The binder, a nanobody, covered a mostly helical face of an acyl carrier protein from Actinomycetes, where a patch of hydrophobic side chains lay beside several acidic ones. All structures and binding outcomes here were model outputs, not measurements.

Target sequence: MSPSPVVRTDAAGIADWLHGRIAAFADLAPDSFTDEARFTDLGFTSVYALVLCGEIEDTFGIEVEPNMIWDYPTVRELAAALAELP

Starting nanobody: QVQLQESGGGLVQAGGSLRLSCAASGSVTSNNAMGWYRQAPGKQREFVAISFGDETEYAGSVKGRFTISRDNAKNTVYLQMNSLEPEDTAVYYCNVLRRSRFYWGQGTQVTVSA

Here is the predicted structure of the unmutated complex.
Amino acid sequence: MSPSPVVRTDAAGIADWLHGRIAAFADLAPDSFTDEARFTDLGFTSVYALVLCGEIEDTFGIEVEPNMIWDYPTVRELAAALAELP
Amino acid sequence: QVQLQESGGGLVQAGGSLRLSCAASGSVTSNNAMGWYRQAPGKQREFVAISFGDETEYAGSVKGRFTISRDNAKNTVYLQMNSLEPEDTAVYYCNVLRRSRFYWGQGTQVTVSA
């Protein structure tokens, strides 16, 4: 299988990707939470925040510090912040 | 300077067990998170488990069946896979997270037959 499919790099595309990764990780139906749900309410741990940082860099080439996950603690907020990075 | 070597894959019947190992190079230390991902045919690579310090995390689909452990003296991480199901069939990749970047091994095939 080739590298991951091309993912849109605007805020909406990043949000869709984040939503899917979180749903798969937590074994949640994709429609069971919205992009406004806080990560702590979804059961995020500090270790999963590290995992998500690695997945973000692996997919988008964006260097992300783990504290950014907590500074922007919803899919919508994090996606918007990531879309504005150079 | 990051080198990872997986071993332990193979063919097993449903309900069986396998133990995967991954040895890391000396440039990887106990302060780097190490983990496992897997990729089934036609699917994206998915998270399985990670070990960082005294903390571990598992994907929901494997929780209770898989156990990650780490031997810091050998710089090696293990994945004990119990109660295997055909849906666990995939190439399993060891990784290390260093400076917010994943580094990957070459993978080991696990095949679970009905």

Residues are numbered sequentially along each chain, not by an antibody scheme. At the start, the binder's framework and CDR2 covered target Phe25, Val47 and Val51, while CDR3 lay along the helix from target Leu50 to Glu57. Each design was made from, and compared with, the best one so far, called the parent.

The first design was Phe52Leu + Glu57Lys + Ser100Ala. In the binder's CDR2, Phe52 had rested on target Leu50, and Glu57 had touched target Phe25 and Val47 and hydrogen-bonded to Thr45. Ser100, in CDR3, had only grazed the target. Predicted binding went down. The model could not place the binder reliably, so new contacts were unknown. Losing the Thr45 bond was one possible cause.

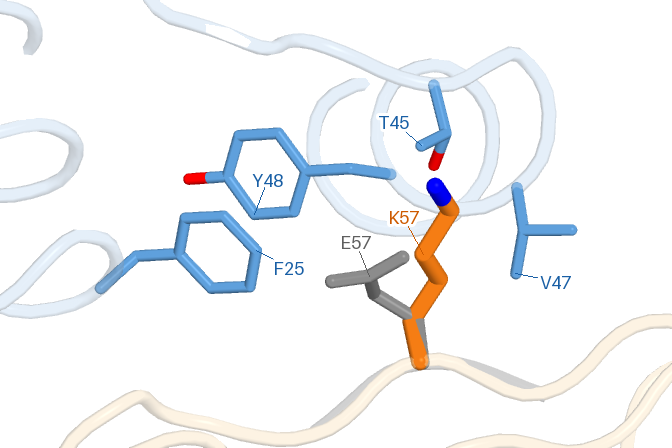
Glu57Lys overlaid on the parent's pose near target Phe25, Thr45, Val47 and Tyr48, with the old side chain gray, the new one orange and target residues blue. Only one of the repeated predictions is pictured each time, with dashes for its possible hydrogen bonds; the text counts only contacts that most of the models share.

Ile50Thr + Leu97Gly changed CDR2's contact with target Val47 and Val51 and CDR3's contact with target Leu50. With this pair, modelled binding appeared greatly diminished. No dependable pose emerged. Both replacements removed hydrophobic surface, which probably left the target's patch poorly covered.

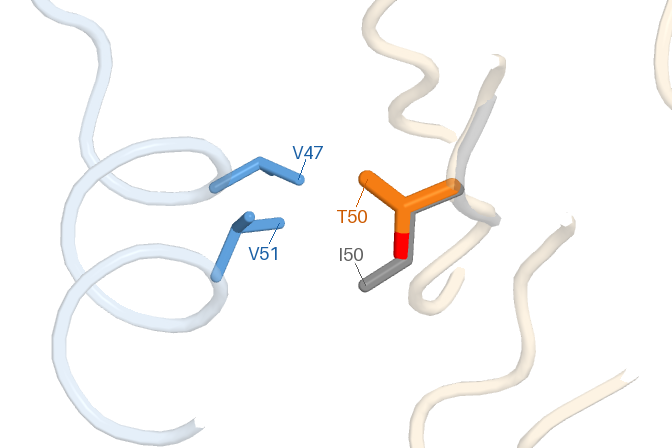
Ile50Thr overlaid on the parent's pose beside target Val47 and Val51.

In Leu97Ile + Arg99Ser, both in CDR3, the leucine had leaned on target Leu50 and the arginine had made no lasting contact. The model expected binding to fall. The pose was uncertain. Isoleucine is as hydrophobic as leucine but branches nearer the backbone, so shape may have mattered, though Arg99Ser could have contributed.

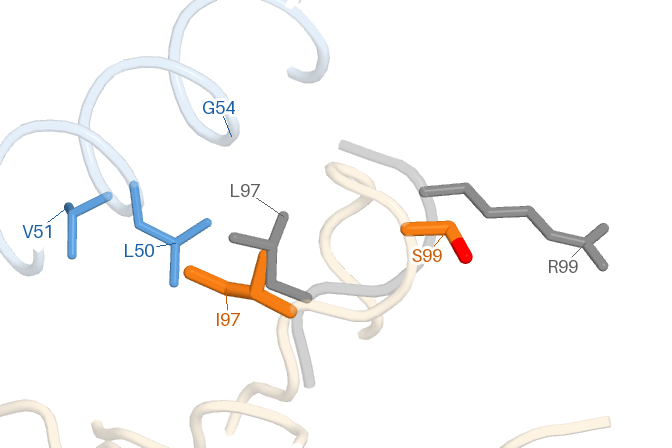
Leu97Ile + Arg99Ser with target Leu50, Val51 and Gly54.

Phe102Ile replaced a CDR3 ring that had lain across target Val51, Gly54 and Glu55. Afterward, the binder showed a large loss in predicted affinity relative to the parent. It had no settled position. Glycine leaves a helix surface flat, and a branched side chain may have fitted poorly there.

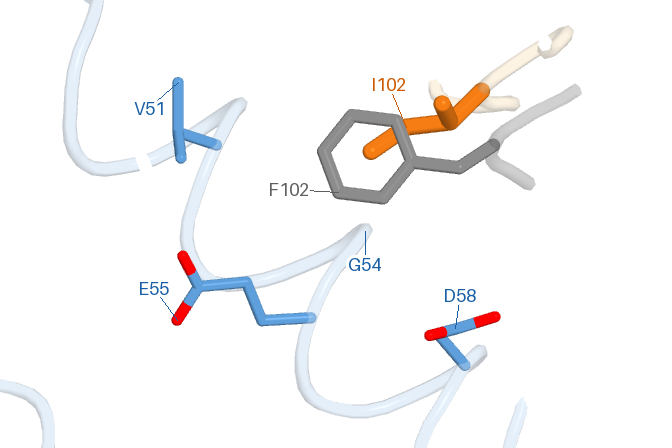
Phe102Ile near target Val51, Gly54, Glu55 and Asp58.

Phe52Lys + Arg99Met altered the ring on target Leu50 and the arginine that lacked a steady partner. The prediction placed this design far below the parent. Its docking was unresolved. A charged, flexible lysine plausibly covered leucine less well than a ring, although the two replacements could not be separated.

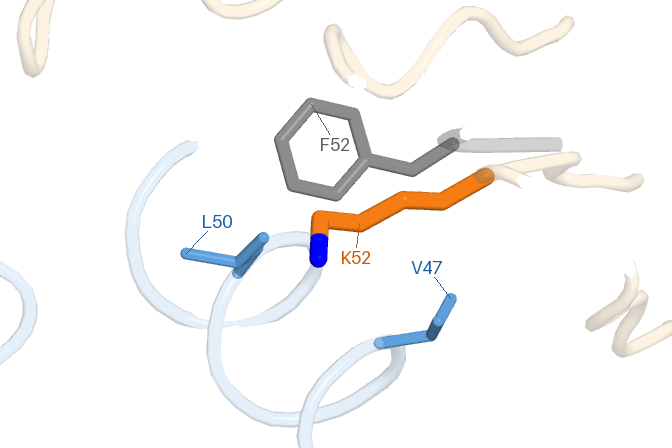
Phe52Lys near target Val47 and Leu50.

Leu97Tyr + Ser100Ala + Phe102Tyr changed the lightly touching serine and both hydrophobic CDR3 contacts, those with target Leu50 and with Val51, Gly54 and Glu55. Computed binding dropped. There was no trustworthy complex to inspect, but the tyrosines added bulk and hydroxyl groups that the helix may not have accommodated.

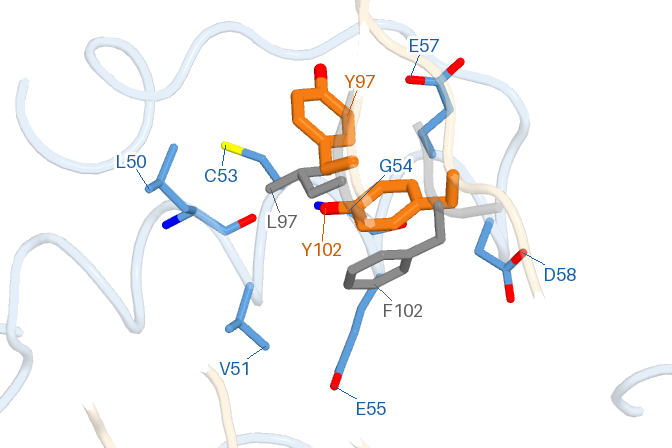
Phe102Tyr + Leu97Tyr overlaid on the parent's pose along the target helix from Leu50 to Asp58.

Leu97Thr changed only the side chain that CDR3 set against target Leu50. In its presence, predicted binding appeared much weaker. The pose was again unreliable. Threonine is shorter and more polar than leucine, and it likely made a poor partner for a hydrophobic neighbor.

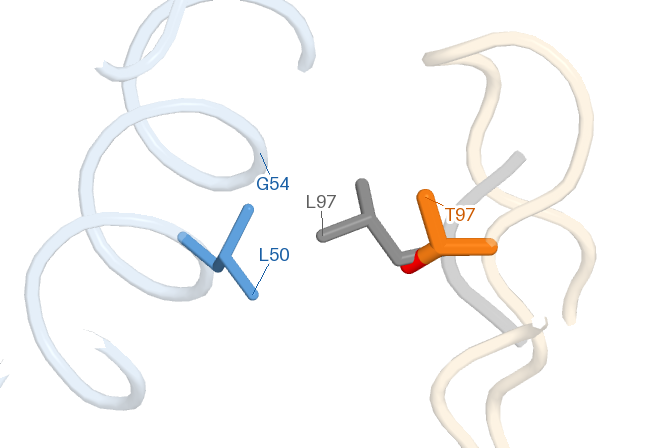
Leu97Thr overlaid on the parent's pose near target Leu50 and Gly54.

Glu57Arg reversed the charge of the binder residue that had met target Phe25, Val47 and Thr45. The model expected binding to decline. It found no convincing placement. Together with the earlier lysine, this suggested that the site preferred a carboxylate able to accept a hydrogen bond from Thr45, despite the target's overall acidity.

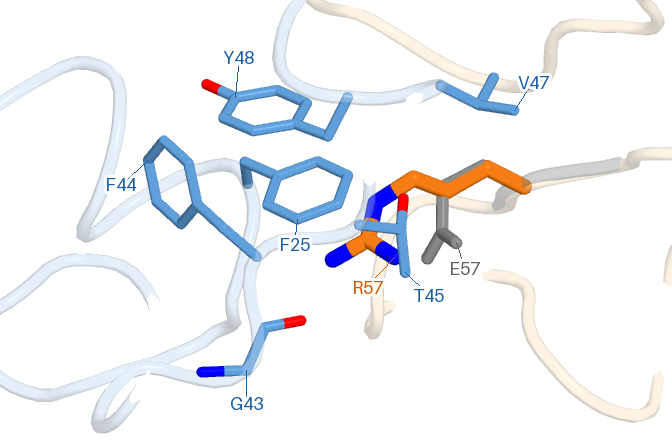
Glu57Arg overlaid on the parent's pose near target Phe25, Thr45, Val47 and Tyr48.

Tyr58Trp + Ser100Leu enlarged two marginal contacts. Binder Tyr58, in CDR2, had brushed target Phe25, and Ser100 had skimmed target Cys53, Gly54, Glu57, Val64 and Pro66. The design showed a loss in predicted affinity. Its pose was too uncertain to explain this, though crowding was possible.

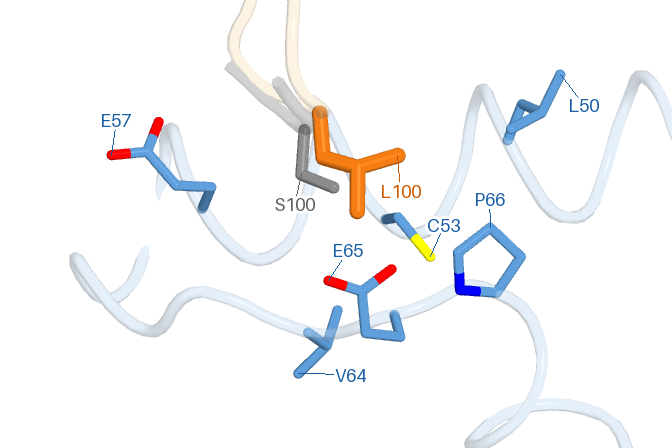
Ser100Leu near target Leu50, Cys53, Glu57, Val64 and Pro66.

Next came Ile50Val + Phe52His + Ser100Thr. The isoleucine had covered target Val47 and Val51, the phenylalanine had covered Leu50, and the serine had made only glancing contacts. Modelling placed this design above the parent. Binder Val50 and His52 kept their predecessors' partners, and Thr100 hydrogen-bonded to target Glu57 and touched Glu63, while the binder's own Glu57 lost contact with Val47. The new bond may have helped, but no replacement was tested alone. All three were carried into the new parent.

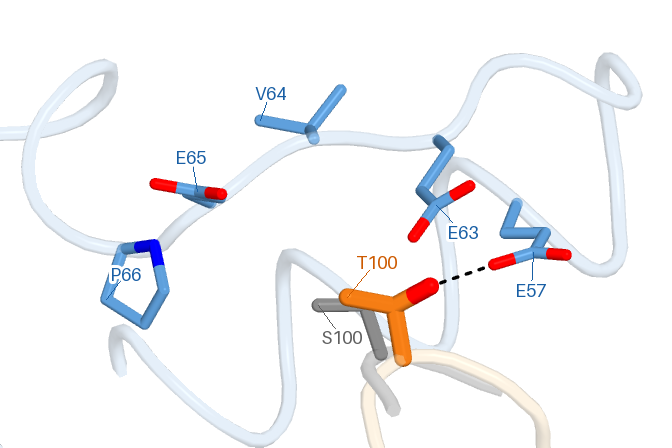
Ser100Thr with target Glu57 and Glu63 through Pro66.

Arg101Asn replaced a CDR3 arginine that, in this parent, only just reached target Glu57. Predicted binding went down. The asparagine made similarly faint contact, and binder Thr100 no longer touched target Glu63. Removing a positive charge near acidic residues may have weakened their attraction to the loop.

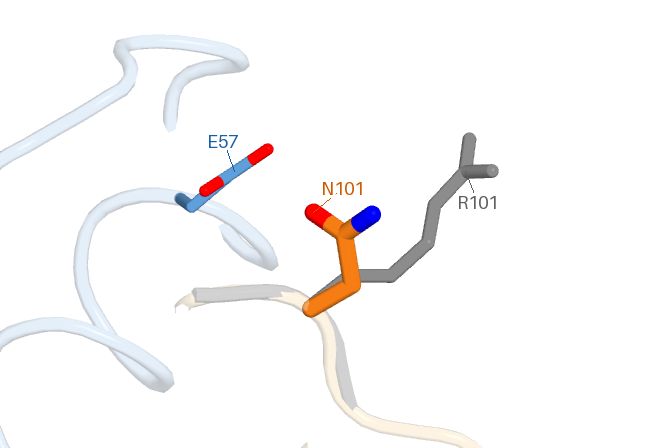
Arg101Asn beside target Glu57.

Leu97Phe put an aromatic ring where leucine had met target Leu50. With it, modelled binding appeared sharply diminished. The binder could not be placed with any certainty. Hydrophobicity alone seemed insufficient here, and the rigid ring was perhaps the wrong shape.

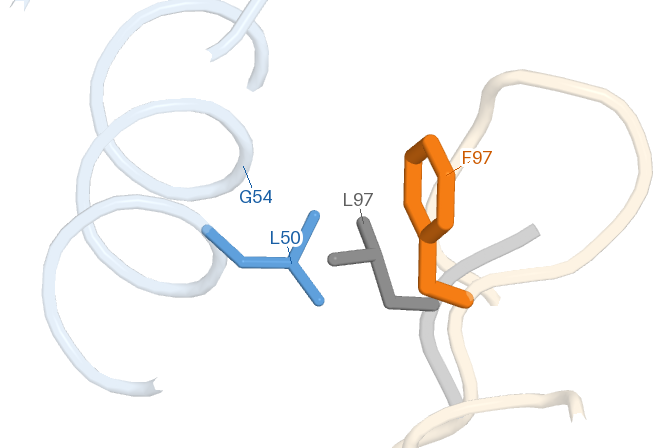
Leu97Phe overlaid on the parent's pose near target Leu50 and Gly54.

Phe102Ile was then tried in the current parent, where the ring still covered target Val51, Gly54 and Glu55. The model expected binding to fall steeply. The pose was unresolved once more, so the apparent misfit of isoleucine held in both backgrounds.

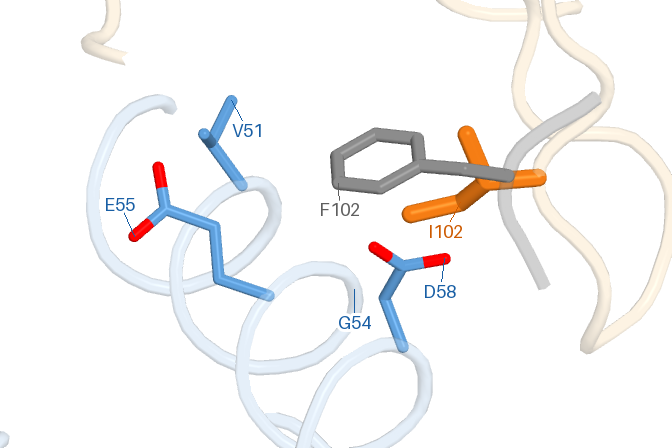
Phe102Ile overlaid on the parent's pose near target Val51, Gly54, Glu55 and Asp58.

Leu97Gly, now on its own, removed the side chain touching target Leu50. The binder showed a large loss in computed affinity. No reliable complex formed in the model. Glycine probably left a gap and loosened the loop, and it could by itself have explained the earlier result with Ile50Thr.

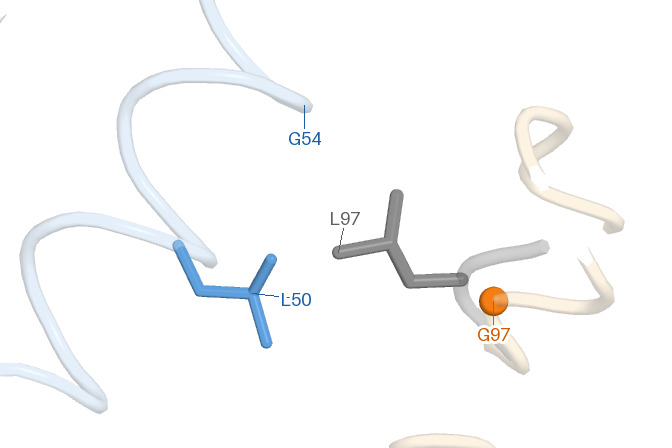
Leu97Gly overlaid on the parent's pose near target Leu50 and Gly54.

Phe102Pro exchanged the ring over target Val51, Gly54 and Glu55 for proline. The prediction ranked it above the parent. Pro102 lay against target Glu57 and Asp58 instead. Binder Thr100 gained target Cys53 and lost Glu63, and framework Gln44 lost target Pro5. Proline restricts the backbone, so it may have held CDR3 in a favorable shape that isoleucine could not. This design became the parent.

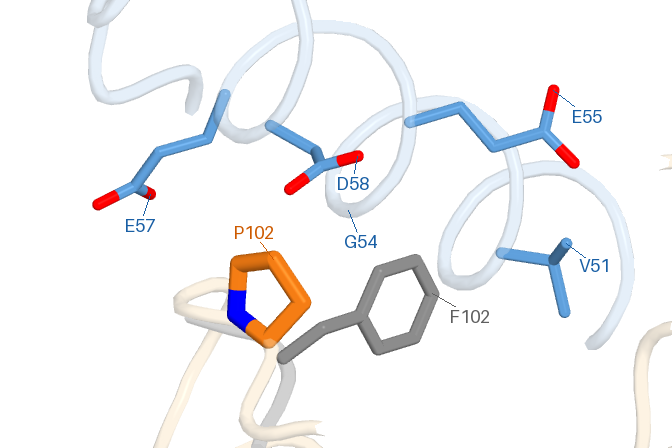
Phe102Pro with target Val51, Gly54, Glu55, Glu57 and Asp58.

In Glu55Asp + Thr100Leu + Arg101Ser, the binder's CDR2 glutamate had touched target Val47. The threonine had met target Cys53 and Pro66 and hydrogen-bonded to target Glu57, which the arginine also touched. Predicted binding went down sharply. The pose was doubtful. Losing both a hydroxyl and a positive charge beside target Glu57 was a plausible cause, though the shorter CDR2 residue might also have mattered.

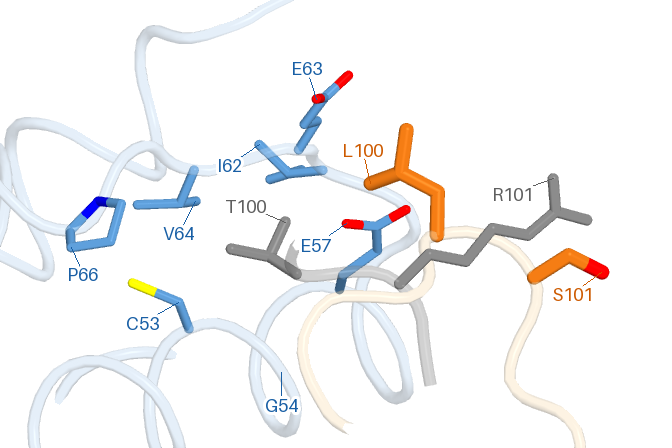
Thr100Leu + Arg101Ser overlaid on the parent's pose near target Cys53, Glu57, Val64 and Pro66.

Asn32Asp + Tyr58Arg changed a CDR1 residue without a steady target contact and the tyrosine that brushed target Phe25. With these, modelled binding appeared enhanced. Binder Asp32 still had no regular partner and Arg58 still only grazed Phe25, although Leu97 now also reached target Gly54. The contacts did not really explain the gain. Both replacements were kept in the new parent.

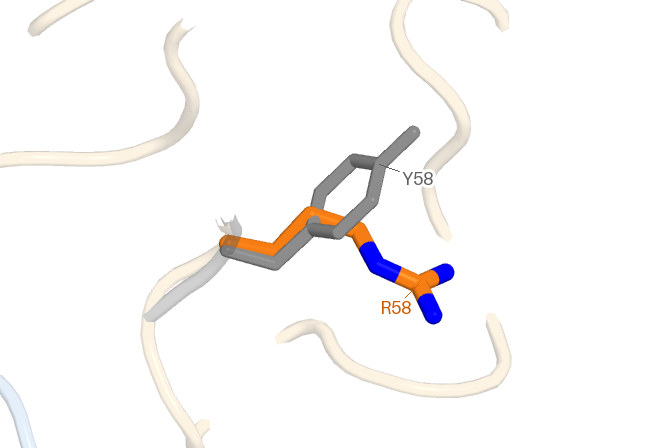
Tyr58Arg, with no target residue close enough to be drawn.

Leu97Met + Thr100Phe + Arg101Lys reworked CDR3. The leucine had touched target Leu50 and Gly54, the threonine Cys53, Pro66 and Glu57, and the arginine Glu57. The model expected binding to fall a long way. Met97 retained only Gly54, Phe100 met target Leu50, Glu65 and Pro66 without the hydrogen bond, and Lys101 stayed against target Glu57. The new aromatic contacts apparently did not make up for what was lost.

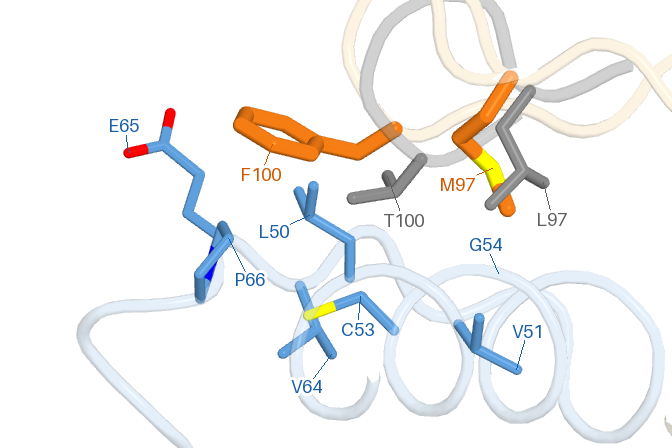
Thr100Phe + Leu97Met near target Leu50, Cys53, Gly54, Glu65 and Pro66.

Ala33Leu + Thr100Lys + Pro102Lys replaced a CDR1 alanine that skimmed target Leu50, the threonine at target Cys53, Glu57 and Pro66, and the proline against target Glu57 and Asp58. The design showed a large loss in predicted affinity. It had no credible pose. Lysines might suit acidic neighbors, but they displaced two compact residues, and the added leucine may have crowded the interface.

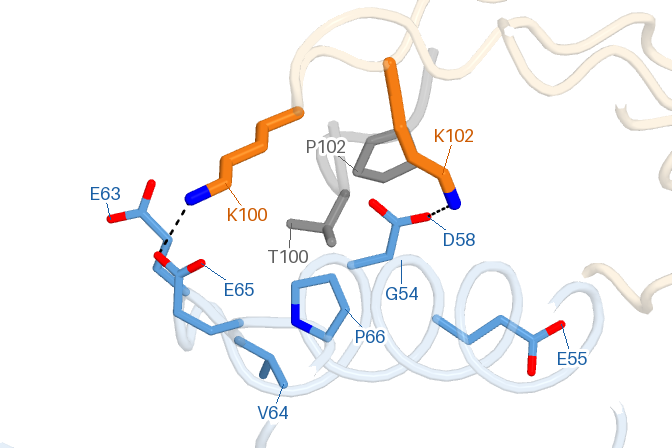
Thr100Lys + Pro102Lys overlaid on the parent's pose near target Gly54, Glu55, Asp58 and Glu63 through Pro66.

The best design overall carried Asn32Asp + Ile50Val + Phe52His + Tyr58Arg + Ser100Thr + Phe102Pro. Its predicted binding was far better than that of the starting nanobody, and its interface was modelled with confidence.

Best design: QVQLQESGGGLVQAGGSLRLSCAASGSVTSNDAMGWYRQAPGKQREFVAVSHGDETERAGSVKGRFTISRDNAKNTVYLQMNSLEPEDTAVYYCNVLRRTRPYWGQGTQVTVSA

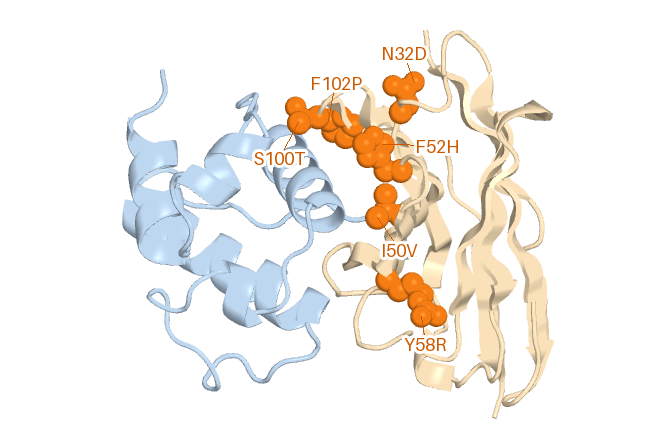
The whole final complex, with the target pale blue, the binder pale orange and side chains that differ from the start shown as orange spheres.

The predictions favored close-fitting cover for the target's hydrophobic patch. Leucine at binder position 97, against target Leu50 and Gly54, outperformed every alternative tried. Binder Val50 covered target Val47 and Val51, and His52 kept a ring on Leu50, though neither was tested separately. At the patch's edge, the model preferred glutamate at binder position 57, bonded to target Thr45.

Toward the acidic end of the helix, it favored a small hydroxyl-bearing residue at binder position 100, arginine at 101 and proline at 102, all meeting target Glu57. The framework supplied contacts that were never varied: Phe47 on target Phe25 and Val51, Tyr37 bonded to target Glu55, Arg45 and Trp104 paired with target Asp58, and backbone hydrogen bonds to target Arg21 and Phe25.

The predictions argued against replacing binder Leu97, putting isoleucine at 102, or placing a positive charge at 57. Designs with a bulky residue at 100 or lysine at 52 also fared poorly in the model, although always alongside other replacements.